# Editing a nanobody against ribonuclease P protein component 1

The target was ribonuclease P protein component 1 from Thermoplasma acidophilum.

Target sequence: MIYLDEFTGMEVSIVDSPNRSEIGRTGLVSFETKNTLEIDTGRKRIMIPKHLRKFRINGQFVDGDLINMRPEDRLREYRRILRDLRR

Starting nanobody (VHH), numbered sequentially along the chain: EVQLVESGGGLVQPGGSLRLSCAASGRTFNTIELGWFRQAPGKGRELVASINTVVGNTYYPDSVEGRFTISRDNAKRMVYLQMNSLRAEDTAVYYCAALVRVGIGVYEEYWGQGTQVTVSS

This is the structural model for those sequences.
């Protein structure tokens, strides 16, 4: 499950964002904090908030609000992530 | 809800071309991203093309860039995948997918049943 993976080094695209200028930006995840993804676009590194964003990471859709935590903490949040993904 | 139905798959020789179609119906108004994915036997599902409906940009992984083209016809609610210069490794079940915004920060994913593409001599 992509939500339990570390994203560093994976291909990422911003699919939806409250900031339209972010939509369509693509690159590699170079760093991840609790609240942001750093994306290396090849020209520069940009910091993108997770909140209210929808990403495509390694070809899978990722809801930014379900990963608004440090990568090492995602296992602790496992049940909450699965509950919020359950449809 | 959104329903997606793929068509156009089949058997083709290496170097050949196919055009896949995906008919969308239902509550498609808030679709923000459309894409094509493929899955070969024993492998994971991988993205091969996407188009953002808000800004219109497209994305292709390196494995298909220059050979595959995604397009859409909004009036007909159709999504297409033009596949050229096909190779044996393109053999897979191809799925149409839609990402629909159903609330602030809330999304639903819809998938078609898949259409088989086989590239063989």
């Amino acid at each position: 499950m992509i939500y339990l993976d570390e994203f560093t080094g994976m291909e990422v695209s911003i699919v939806d964002s409250p900031n339209r200028s972010e939509i369509g930006r693509t690159g590699l995840v170079s760093f991840e904090t609790k609240n942001t993804l750093e994306i290396d676009t090849g020209r520069k590194r940009i910091m993108i908030p997770k909140h209210l964003r929808k990403f495509r990471i390694n070809g899978q859709f990722v809801d930014g609000d379900l990963i608004n935590m440090r990568p090492e903490d995602r296992l602790r949040e496992y049940r909450r992530i699965l509950r919020d993904l359950r449809r | 809800e959104v329903q997606l139905v793929e068509s156009g798959g089949g058997l083709v020789q290496p170097g050949g071309s196919l055009r896949l179609s995906c008919a969308a119906s239902g509550r498609t108004f808030n679709t923000i991203e459309l894409g094509w994915f493929r899955q070969a036997p024993g492998k994971g599902r991988e993205l091969v093309a996407s188009i953002n409906t808000v800004v219109g940009n497209t994305y292709y992984p390196d494995s298909v860039e220059g050979r595959f083209t995604i397009s859409r016809d909004n009036a007909k609610r159709m999504v297409y995948l033009q596949m050229n210069s096909l190779r044996a490794e393109d053999t897979a079940v191809y799925y149409c997918a839609a990402l629909v915004r159903v609330g602030i920060g809330v999304y639903e994913e819809y998938w078609g049943q898949g259409t088989q593409v086989t590239v063989s001599s």

Nothing was measured at the bench, so every structure and outcome below is a computed prediction.

## 1. Glu33 to Ala

In the starting nanobody, which was the first parent sequence, CDR1 Glu33 formed a salt bridge with target Arg56 and lay against target Val15 and Phe61. Scored the Ala33 variant; the predicted verdict was detrimental.

The variant could not be placed reliably on the target. Alanine has neither the charge to pair with arginine nor the length to cover the hydrophobic neighbors, and either loss could have mattered. The edit was dropped.

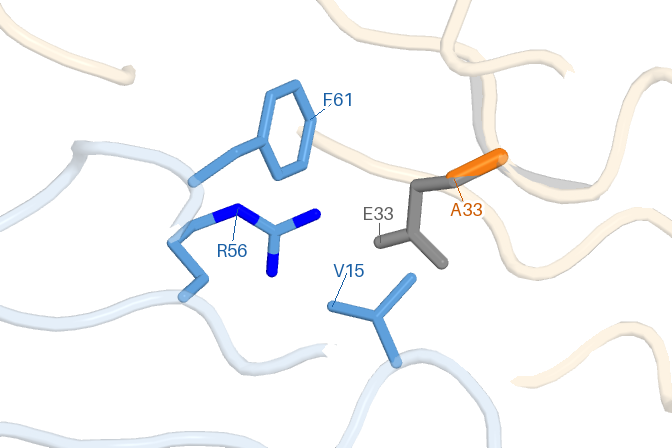
Glu33 to Ala, overlaid on the parent pose near target Val15, Arg56 and Phe61, with the old side chain gray, the new one orange and target residues blue. Dashes in these pictures mark polar contacts in a single prediction; the description keeps to bonds found in a majority of the models.

## 2. Glu33 to Tyr and Asn57 to Asp

Binder Glu33, the partner of target Arg56, was edited together with CDR2 Asn57, which hydrogen-bonded to the backbone of target Gly24. The variant showed poorer predicted binding.

No dependable pose emerged. Tyrosine removed the negative charge, while aspartate lacks the amide with which asparagine can donate a hydrogen bond. Either might have been responsible, and neither was kept.

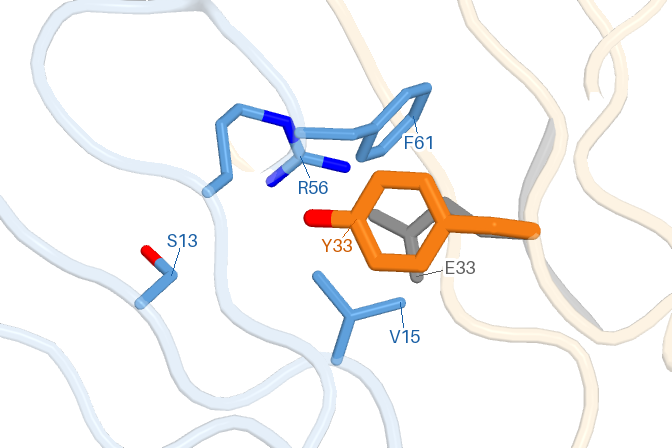
Glu33 to Tyr, overlaid on the parent pose near target Ser13, Val15, Arg56 and Phe61.

## 3. Val55 to Phe and Tyr107 to Phe

CDR2 Val55 rested against Ile23 in a target loop. CDR3 Tyr107 hydrogen-bonded to target Asp16 and pressed against both that residue and target Lys54. Modeling suggested that, upon these edits, the binder lost affinity for the target.

Its placement became uncertain. Phe107 had no hydroxyl to offer the aspartate, and Phe55 may have been too bulky, but the two effects could not be separated. The parent sequence stood.

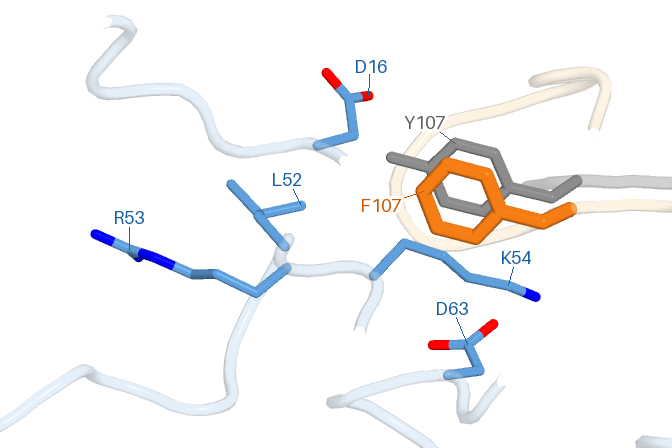
Tyr107 to Phe, overlaid on the parent pose near target Asp16, Leu52, Arg53, Lys54 and Asp63.

## 4. Leu99 to Phe

Leu99, in the binder's CDR3, sat against target Lys54 and Phe61. The Phe99 variant probably bound the target worse, according to the model.

The prediction gave no trustworthy pose. Two aromatic rings can pack well together, but this site may have lacked room for a rigid ring in place of leucine. Leu99 was retained.

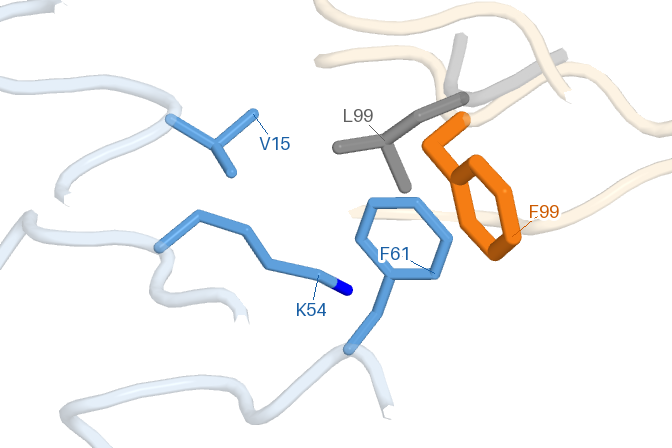
Leu99 to Phe, with target Val15, Lys54 and Phe61.

## 5. Val55 to Tyr and Tyr107 to Phe

These edits again replaced the binder residues that touched target Ile23 (Val55) and target Asp16 and Lys54 (Tyr107). Scored the double variant; the computed verdict was detrimental.

The binding mode was unresolved. As in variant 3, a ring at position 55 came with the loss of the hydroxyl at 107, so the cause remained ambiguous. Both edits were discarded.

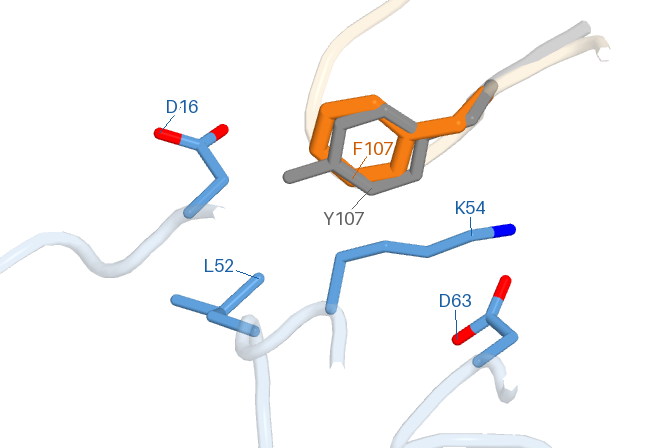
Tyr107 to Phe, overlaid on the parent pose near target Asp16, Leu52, Lys54 and Asp63.

## 6. Tyr59 to Thr and Ile104 to Ala

CDR2 Tyr59 lay against target Glu11 and hydrogen-bonded to it, whereas CDR3 Ile104 only grazed target Leu52. The variant showed better predicted binding and became the parent sequence.

Thr59 merely brushed target Thr26, and Ala104 made no lasting contact. Elsewhere, binder Tyr107 reached target Phe61, and binder Glu109 formed a salt bridge with target Arg56. Three binder residues lost contacts: Glu33 with target Phe61, Ser50 with target Arg56, and Leu99 with target Lys54. The smaller side chains may have let CDR3 settle differently, though neither edit could be credited alone.

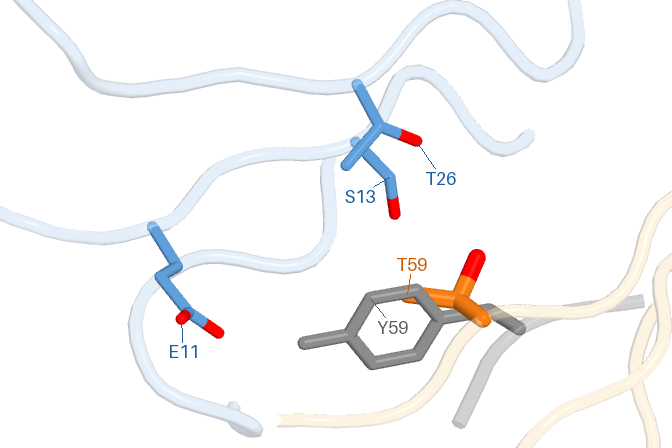
Tyr59 to Thr, with target Glu11, Ser13 and Thr26.

## 7. Leu99 to Ile and Tyr107 to His

In the new parent sequence, Leu99 touched target Phe61, while Tyr107 hydrogen-bonded to target Asp16 and leaned on target Lys54 and Phe61. Modeling suggested that, upon these edits, the binder lost a great deal of affinity.

No reliable complex was obtained. Histidine can donate a hydrogen bond, but its smaller ring may have covered too little surface, and isoleucine changed the packing at the same time. Neither edit was kept.

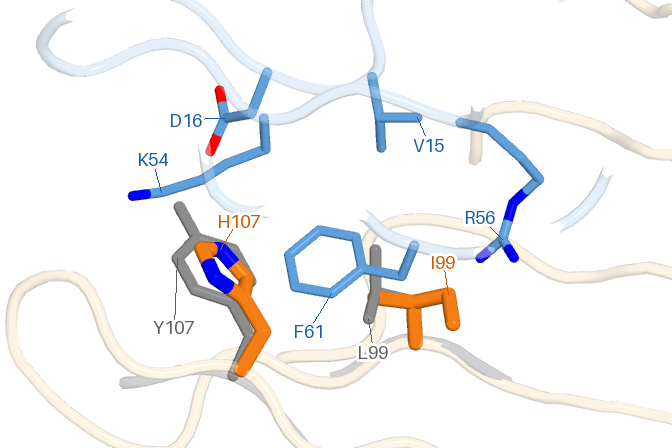
Tyr107 to His and Leu99 to Ile, overlaid on the parent pose near target Val15, Asp16, Lys54, Arg56 and Phe61.

## 8. Leu99 to Ile

Binder Leu99, next to target Phe61, was now edited alone. The Ile99 variant probably bound the target worse, by the model's estimate.

Its pose was again uncertain. Isoleucine branches closer to the backbone than leucine, which may have fitted poorly among the neighbors in this parent sequence. The predicted loss was smaller than in variant 7, implying that His107 had added a cost there. The edit was set aside.

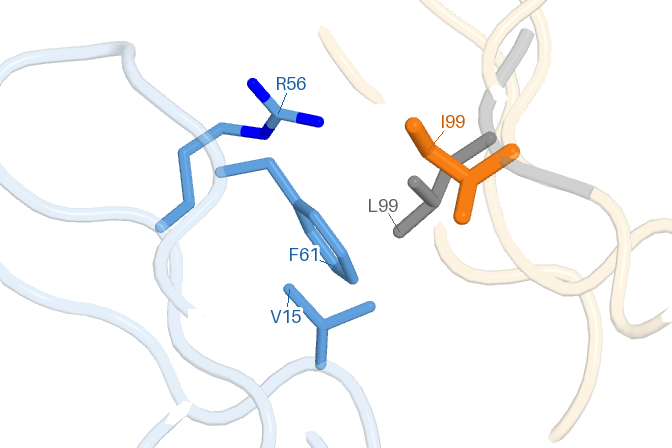
Leu99 to Ile, with target Val15, Arg56 and Phe61.

## 9. Ile32 to Phe

CDR1 Ile32 nestled against Val15 and Asp16 on a target strand. Scored the Phe32 variant; the predicted verdict was strongly detrimental.

The model found no convincing placement. The edit preserved hydrophobicity, so size or shape was the likelier problem, with a long, flat ring replacing a compact branched side chain. Ile32 stayed.

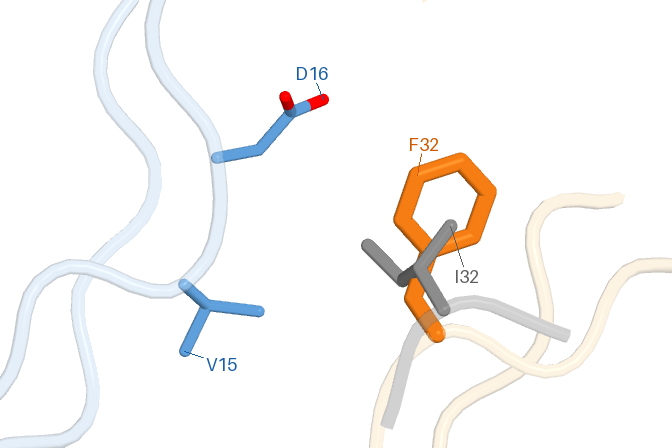
Ile32 to Phe, with target Val15 and Asp16.

## 10. Gly105 to Leu and Tyr107 to Phe

In the binder's CDR3, Gly105 skimmed target Asp63, and Tyr107 engaged target Asp16, Lys54 and Phe61. The variant showed much poorer predicted binding.

It had no well-defined pose. Replacing glycine may have restricted the loop or pushed a nonpolar group toward the aspartate. Phe107 had now appeared in three unfavorable variants, although always with a second edit. The parent sequence was unchanged.

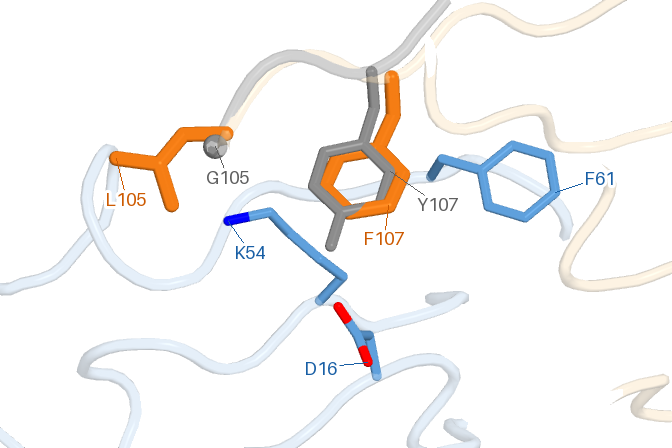
Tyr107 to Phe and Gly105 to Leu, with target Asp16, Lys54 and Phe61.

## 11. Glu33 to Met and Glu109 to Tyr

Binder Glu33 and CDR3 Glu109 both formed salt bridges with target Arg56, and Glu33 also touched target Val15. Modeling suggested that, upon these edits, the binder's affinity fell sharply.

The complex could not be modeled with confidence. Both acidic partners of the arginine had become neutral, a plausible cause that did not reveal which mattered more. Both glutamates were retained.

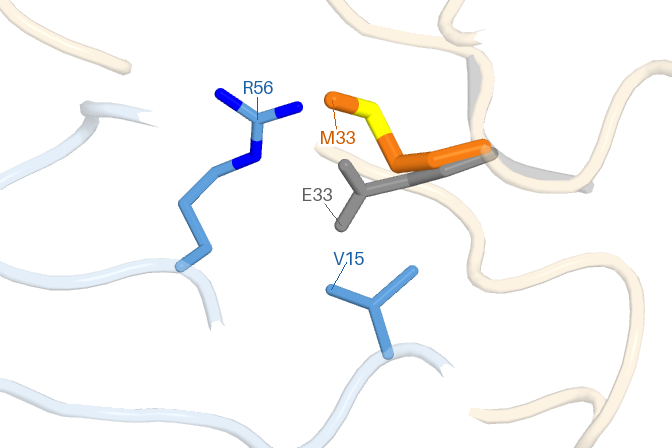
Glu33 to Met, overlaid on the parent pose near target Val15 and Arg56.

## 12. Asn52 to Thr and Leu99 to Asp

CDR2 Asn52 hydrogen-bonded to the backbone of target Val15, and binder Leu99 lay against target Phe61. The model indicated that this variant probably bound the target far worse.

No credible pose was found. Threonine may have been too short to reach the backbone, and aspartate put a charge at a hydrophobic contact, where shedding water is costly. Either could have contributed, and both were rejected.

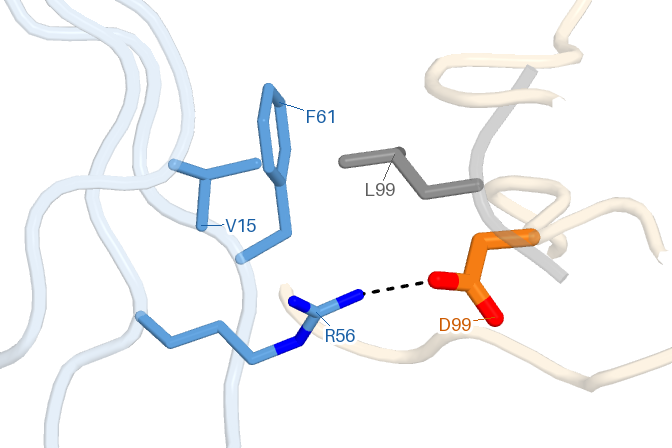
Leu99 to Asp, with target Val15, Arg56 and Phe61.

## 13. Val54 to Pro

CDR2 Val54 made only glancing contact with target Arg20 and Ile23. Scored the Pro54 variant; the computed verdict was detrimental.

The pose became unreliable, which such light contacts did not readily explain. Proline restricts the backbone and removes its amide hydrogen, so it may have distorted the loop carrying binder Asn52 and Val55. The edit was dropped.

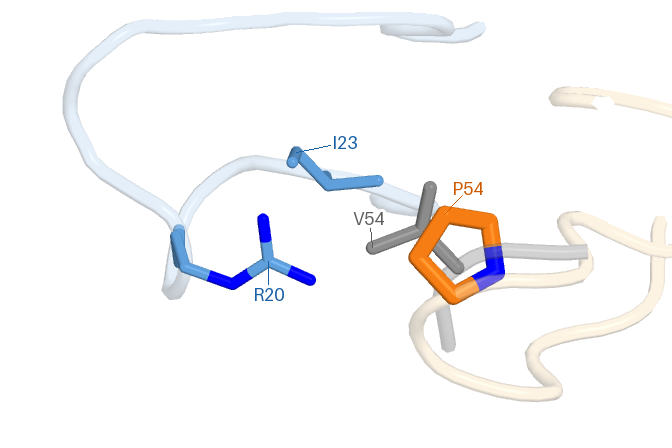
Val54 to Pro, with target Arg20 and Ile23.

## 14. Leu99 to Tyr and Tyr107 to Asp

Binder Leu99 and Tyr107 both touched target Phe61, with Tyr107 also contacting target Lys54 and hydrogen-bonding to target Asp16. The variant showed far poorer predicted binding.

Its position on the target was uncertain. Asp107 removed the aromatic surface and may have repelled target Asp16, while Tyr99 put a ring where phenylalanine had already fared poorly. Neither edit was carried forward.

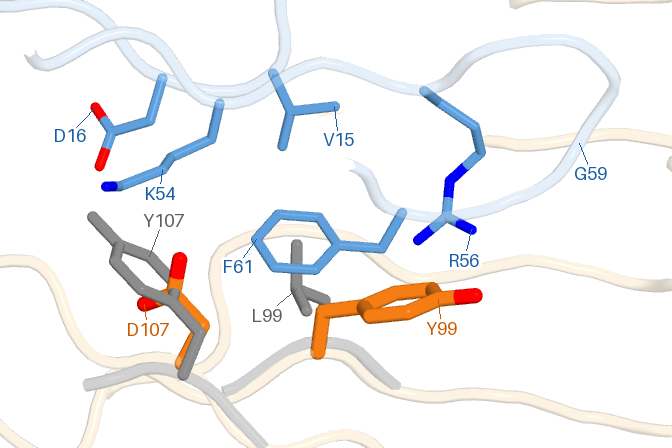
Tyr107 to Asp and Leu99 to Tyr, overlaid on the parent pose near target Val15, Asp16, Lys54, Arg56, Gly59 and Phe61.

## 15. Tyr107 to Trp

Binder Tyr107, hydrogen-bonded to target Asp16 and resting on target Lys54 and Phe61, was edited alone. Modeling suggested that, upon this edit, the binder gained substantial affinity, and the variant became the parent sequence.

Trp107 kept the hydrogen bond and spread across target Asp16, Leu52, Arg53, Lys54 and Asp63, leaving Phe61. The indole probably suited the site because it combines a broad face with a hydrogen-bond donor, a pairing that Phe, His and Asp do not match.

Binder Ser50 regained its hydrogen bond to target Arg56, and binder Val54 settled against target Arg20 and Ile23. Target Arg56 lost its salt bridge with binder Glu109 and its packing with binder Glu33, whose own salt bridge survived. Binder Asn57 no longer packed against target Gly24.

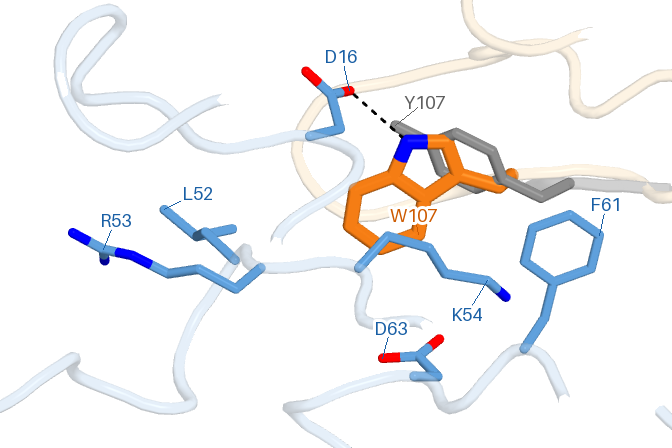
Tyr107 to Trp, with target Asp16, Leu52, Arg53, Lys54, Phe61 and Asp63.

## 16. Arg101 to Lys

CDR3 Arg101 formed a salt bridge with target Asp16. The Lys101 variant probably bound the target about equally well, according to the model.

Lysine preserved the salt bridge and also lay against the aspartate, suggesting that either positive side chain could serve. Binder Val54 lost contact with target Arg20, as did binder Leu99 with target Val15. With no clear gain, Arg101 was retained.

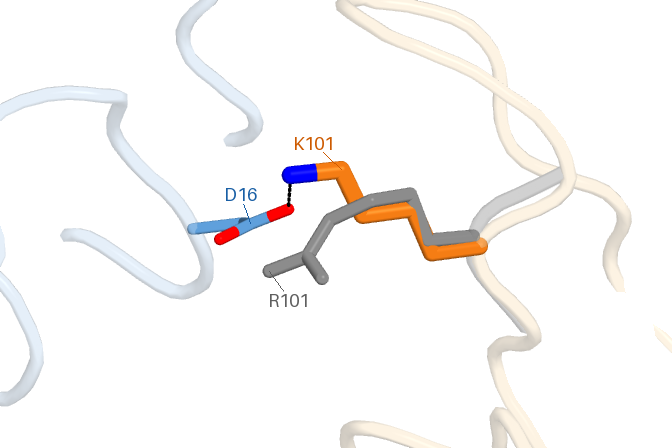
Arg101 to Lys, with target Asp16.

## 17. Glu33 to Leu

Binder Glu33 still touched target Val15 and paired with target Arg56. Scored the Leu33 variant; the predicted verdict was strongly detrimental.

No dependable pose remained, even with Trp107 present. Leucine offers comparable bulk without a charge, so this result and the Ala33 variant together pointed to the carboxylate as the important feature. The edit was discarded.

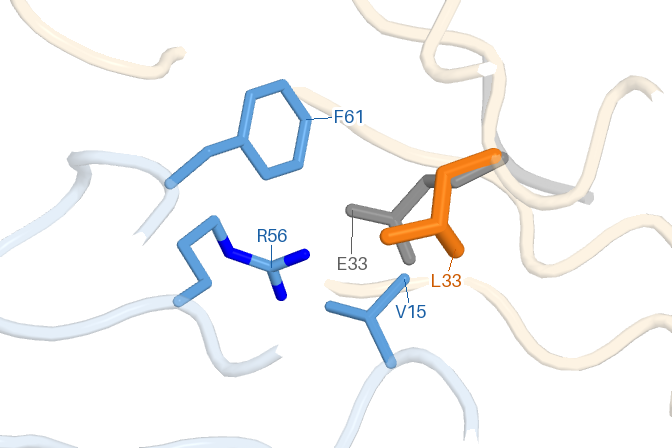
Glu33 to Leu, overlaid on the parent pose near target Val15, Arg56 and Phe61.

## 18. Thr59 to Tyr and Leu99 to Ile

Binder Thr59 made only faint contact with target Arg56, while binder Leu99 touched target Val15, Lys54 and Phe61. The variant showed better predicted binding and became the parent sequence.

The restored Tyr59 lay across target Glu11, Arg56 and Gly59, and Ile99 kept only the Phe61 contact. Binder Glu33 and framework Leu47 also closed on target Phe61. Binder Ser50 lost its hydrogen bond to target Arg56, and binder Glu109 lost its salt bridge with target Lys54 and its contact with target Phe61.

The tyrosine's wider coverage may have helped, but neither edit was isolated in this background. Ile99 had been unfavorable in variant 8, and removing Tyr59 had been part of the gain in variant 6. The value of these residues therefore seemed to depend on their surroundings, which now included Trp107.

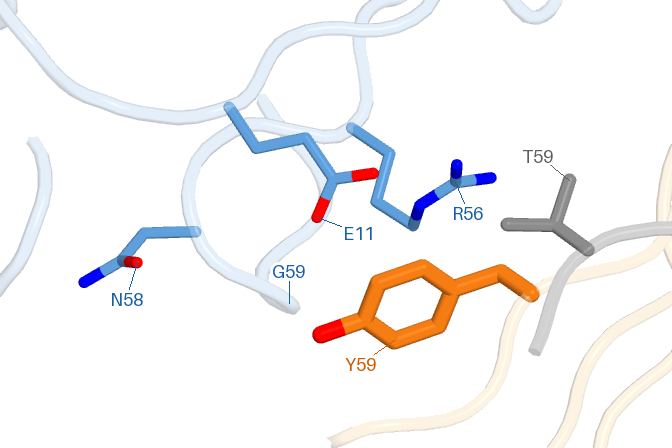
Thr59 to Tyr, with target Glu11, Arg56, Asn58 and Gly59.

## 19. Val54 to Glu and Val102 to Arg

Binder Val54 rested against target Ile23, and CDR3 Val102 had no persistent target contact. Modeling suggested that, upon these edits, the binder retained about the same affinity.

Glu54 kept the Ile23 contact and formed a salt bridge with Arg20 on a target helix, while Arg102 made no lasting contact. Binder Glu109 regained its salt bridge with target Lys54. The new charge pairs brought no net benefit, perhaps because water competes well for such groups. Neither edit was adopted.

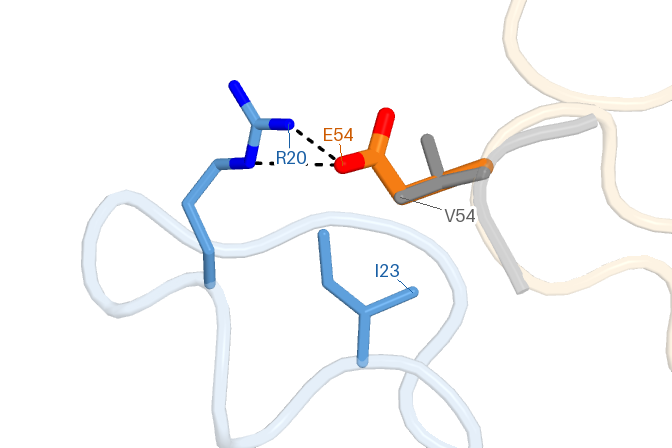
Val54 to Glu, with target Arg20 and Ile23.

## The final design and the target's preferences

Variant 18 was the best design overall. It differed from the start by Leu99 to Ile, Ile104 to Ala and Tyr107 to Trp, with position 59 back at tyrosine. Its predicted binding was far better than the starting nanobody's, although the modeled interface was only moderately confident.

Final sequence: EVQLVESGGGLVQPGGSLRLSCAASGRTFNTIELGWFRQAPGKGRELVASINTVVGNTYYPDSVEGRFTISRDNAKRMVYLQMNSLRAEDTAVYYCAAIVRVGAGVWEEYWGQGTQVTVSS

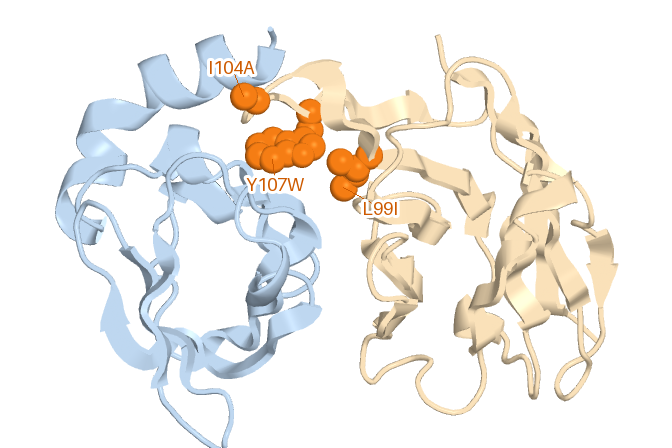
The whole final complex, with the target pale blue, the binder pale orange and the side chains that differ from the start as orange spheres.

The predictions favored a binder that paired with target Arg56 and Asp16 while covering the hydrophobic Val15 and Phe61. Arg56 called for an acidic side chain at binder position 33, as every variant lacking Glu33 fared worse. Around target Asp16, the preference was for a large aromatic donor at 107, best supplied by tryptophan, and either arginine or lysine served at 101.

Branched aliphatic residues suited the hydrophobic contacts: binder Ile32 against target Val15, and Leu or Ile at 99, depending on context, against target Phe61. Framework Phe37 and Leu47 completed the packing around that ring. In CDR2, the final model had Asn52 hydrogen-bonded to the target's Val15 backbone, Val54 and Val55 against target Ile23, and Tyr59 across target Glu11, Arg56 and Gly59.

Single edits argued against neutral residues at binder position 33, phenylalanine at 32 or 99, and proline at 54. Paired edits also cast doubt on rings at 55, aspartate at 99, and Phe, His or Asp at 107. Adding a salt bridge to target Arg20 brought no predicted gain in the variant that tried it, whereas broadening the aromatic surface at 107 while keeping its hydrogen bond gave the largest one.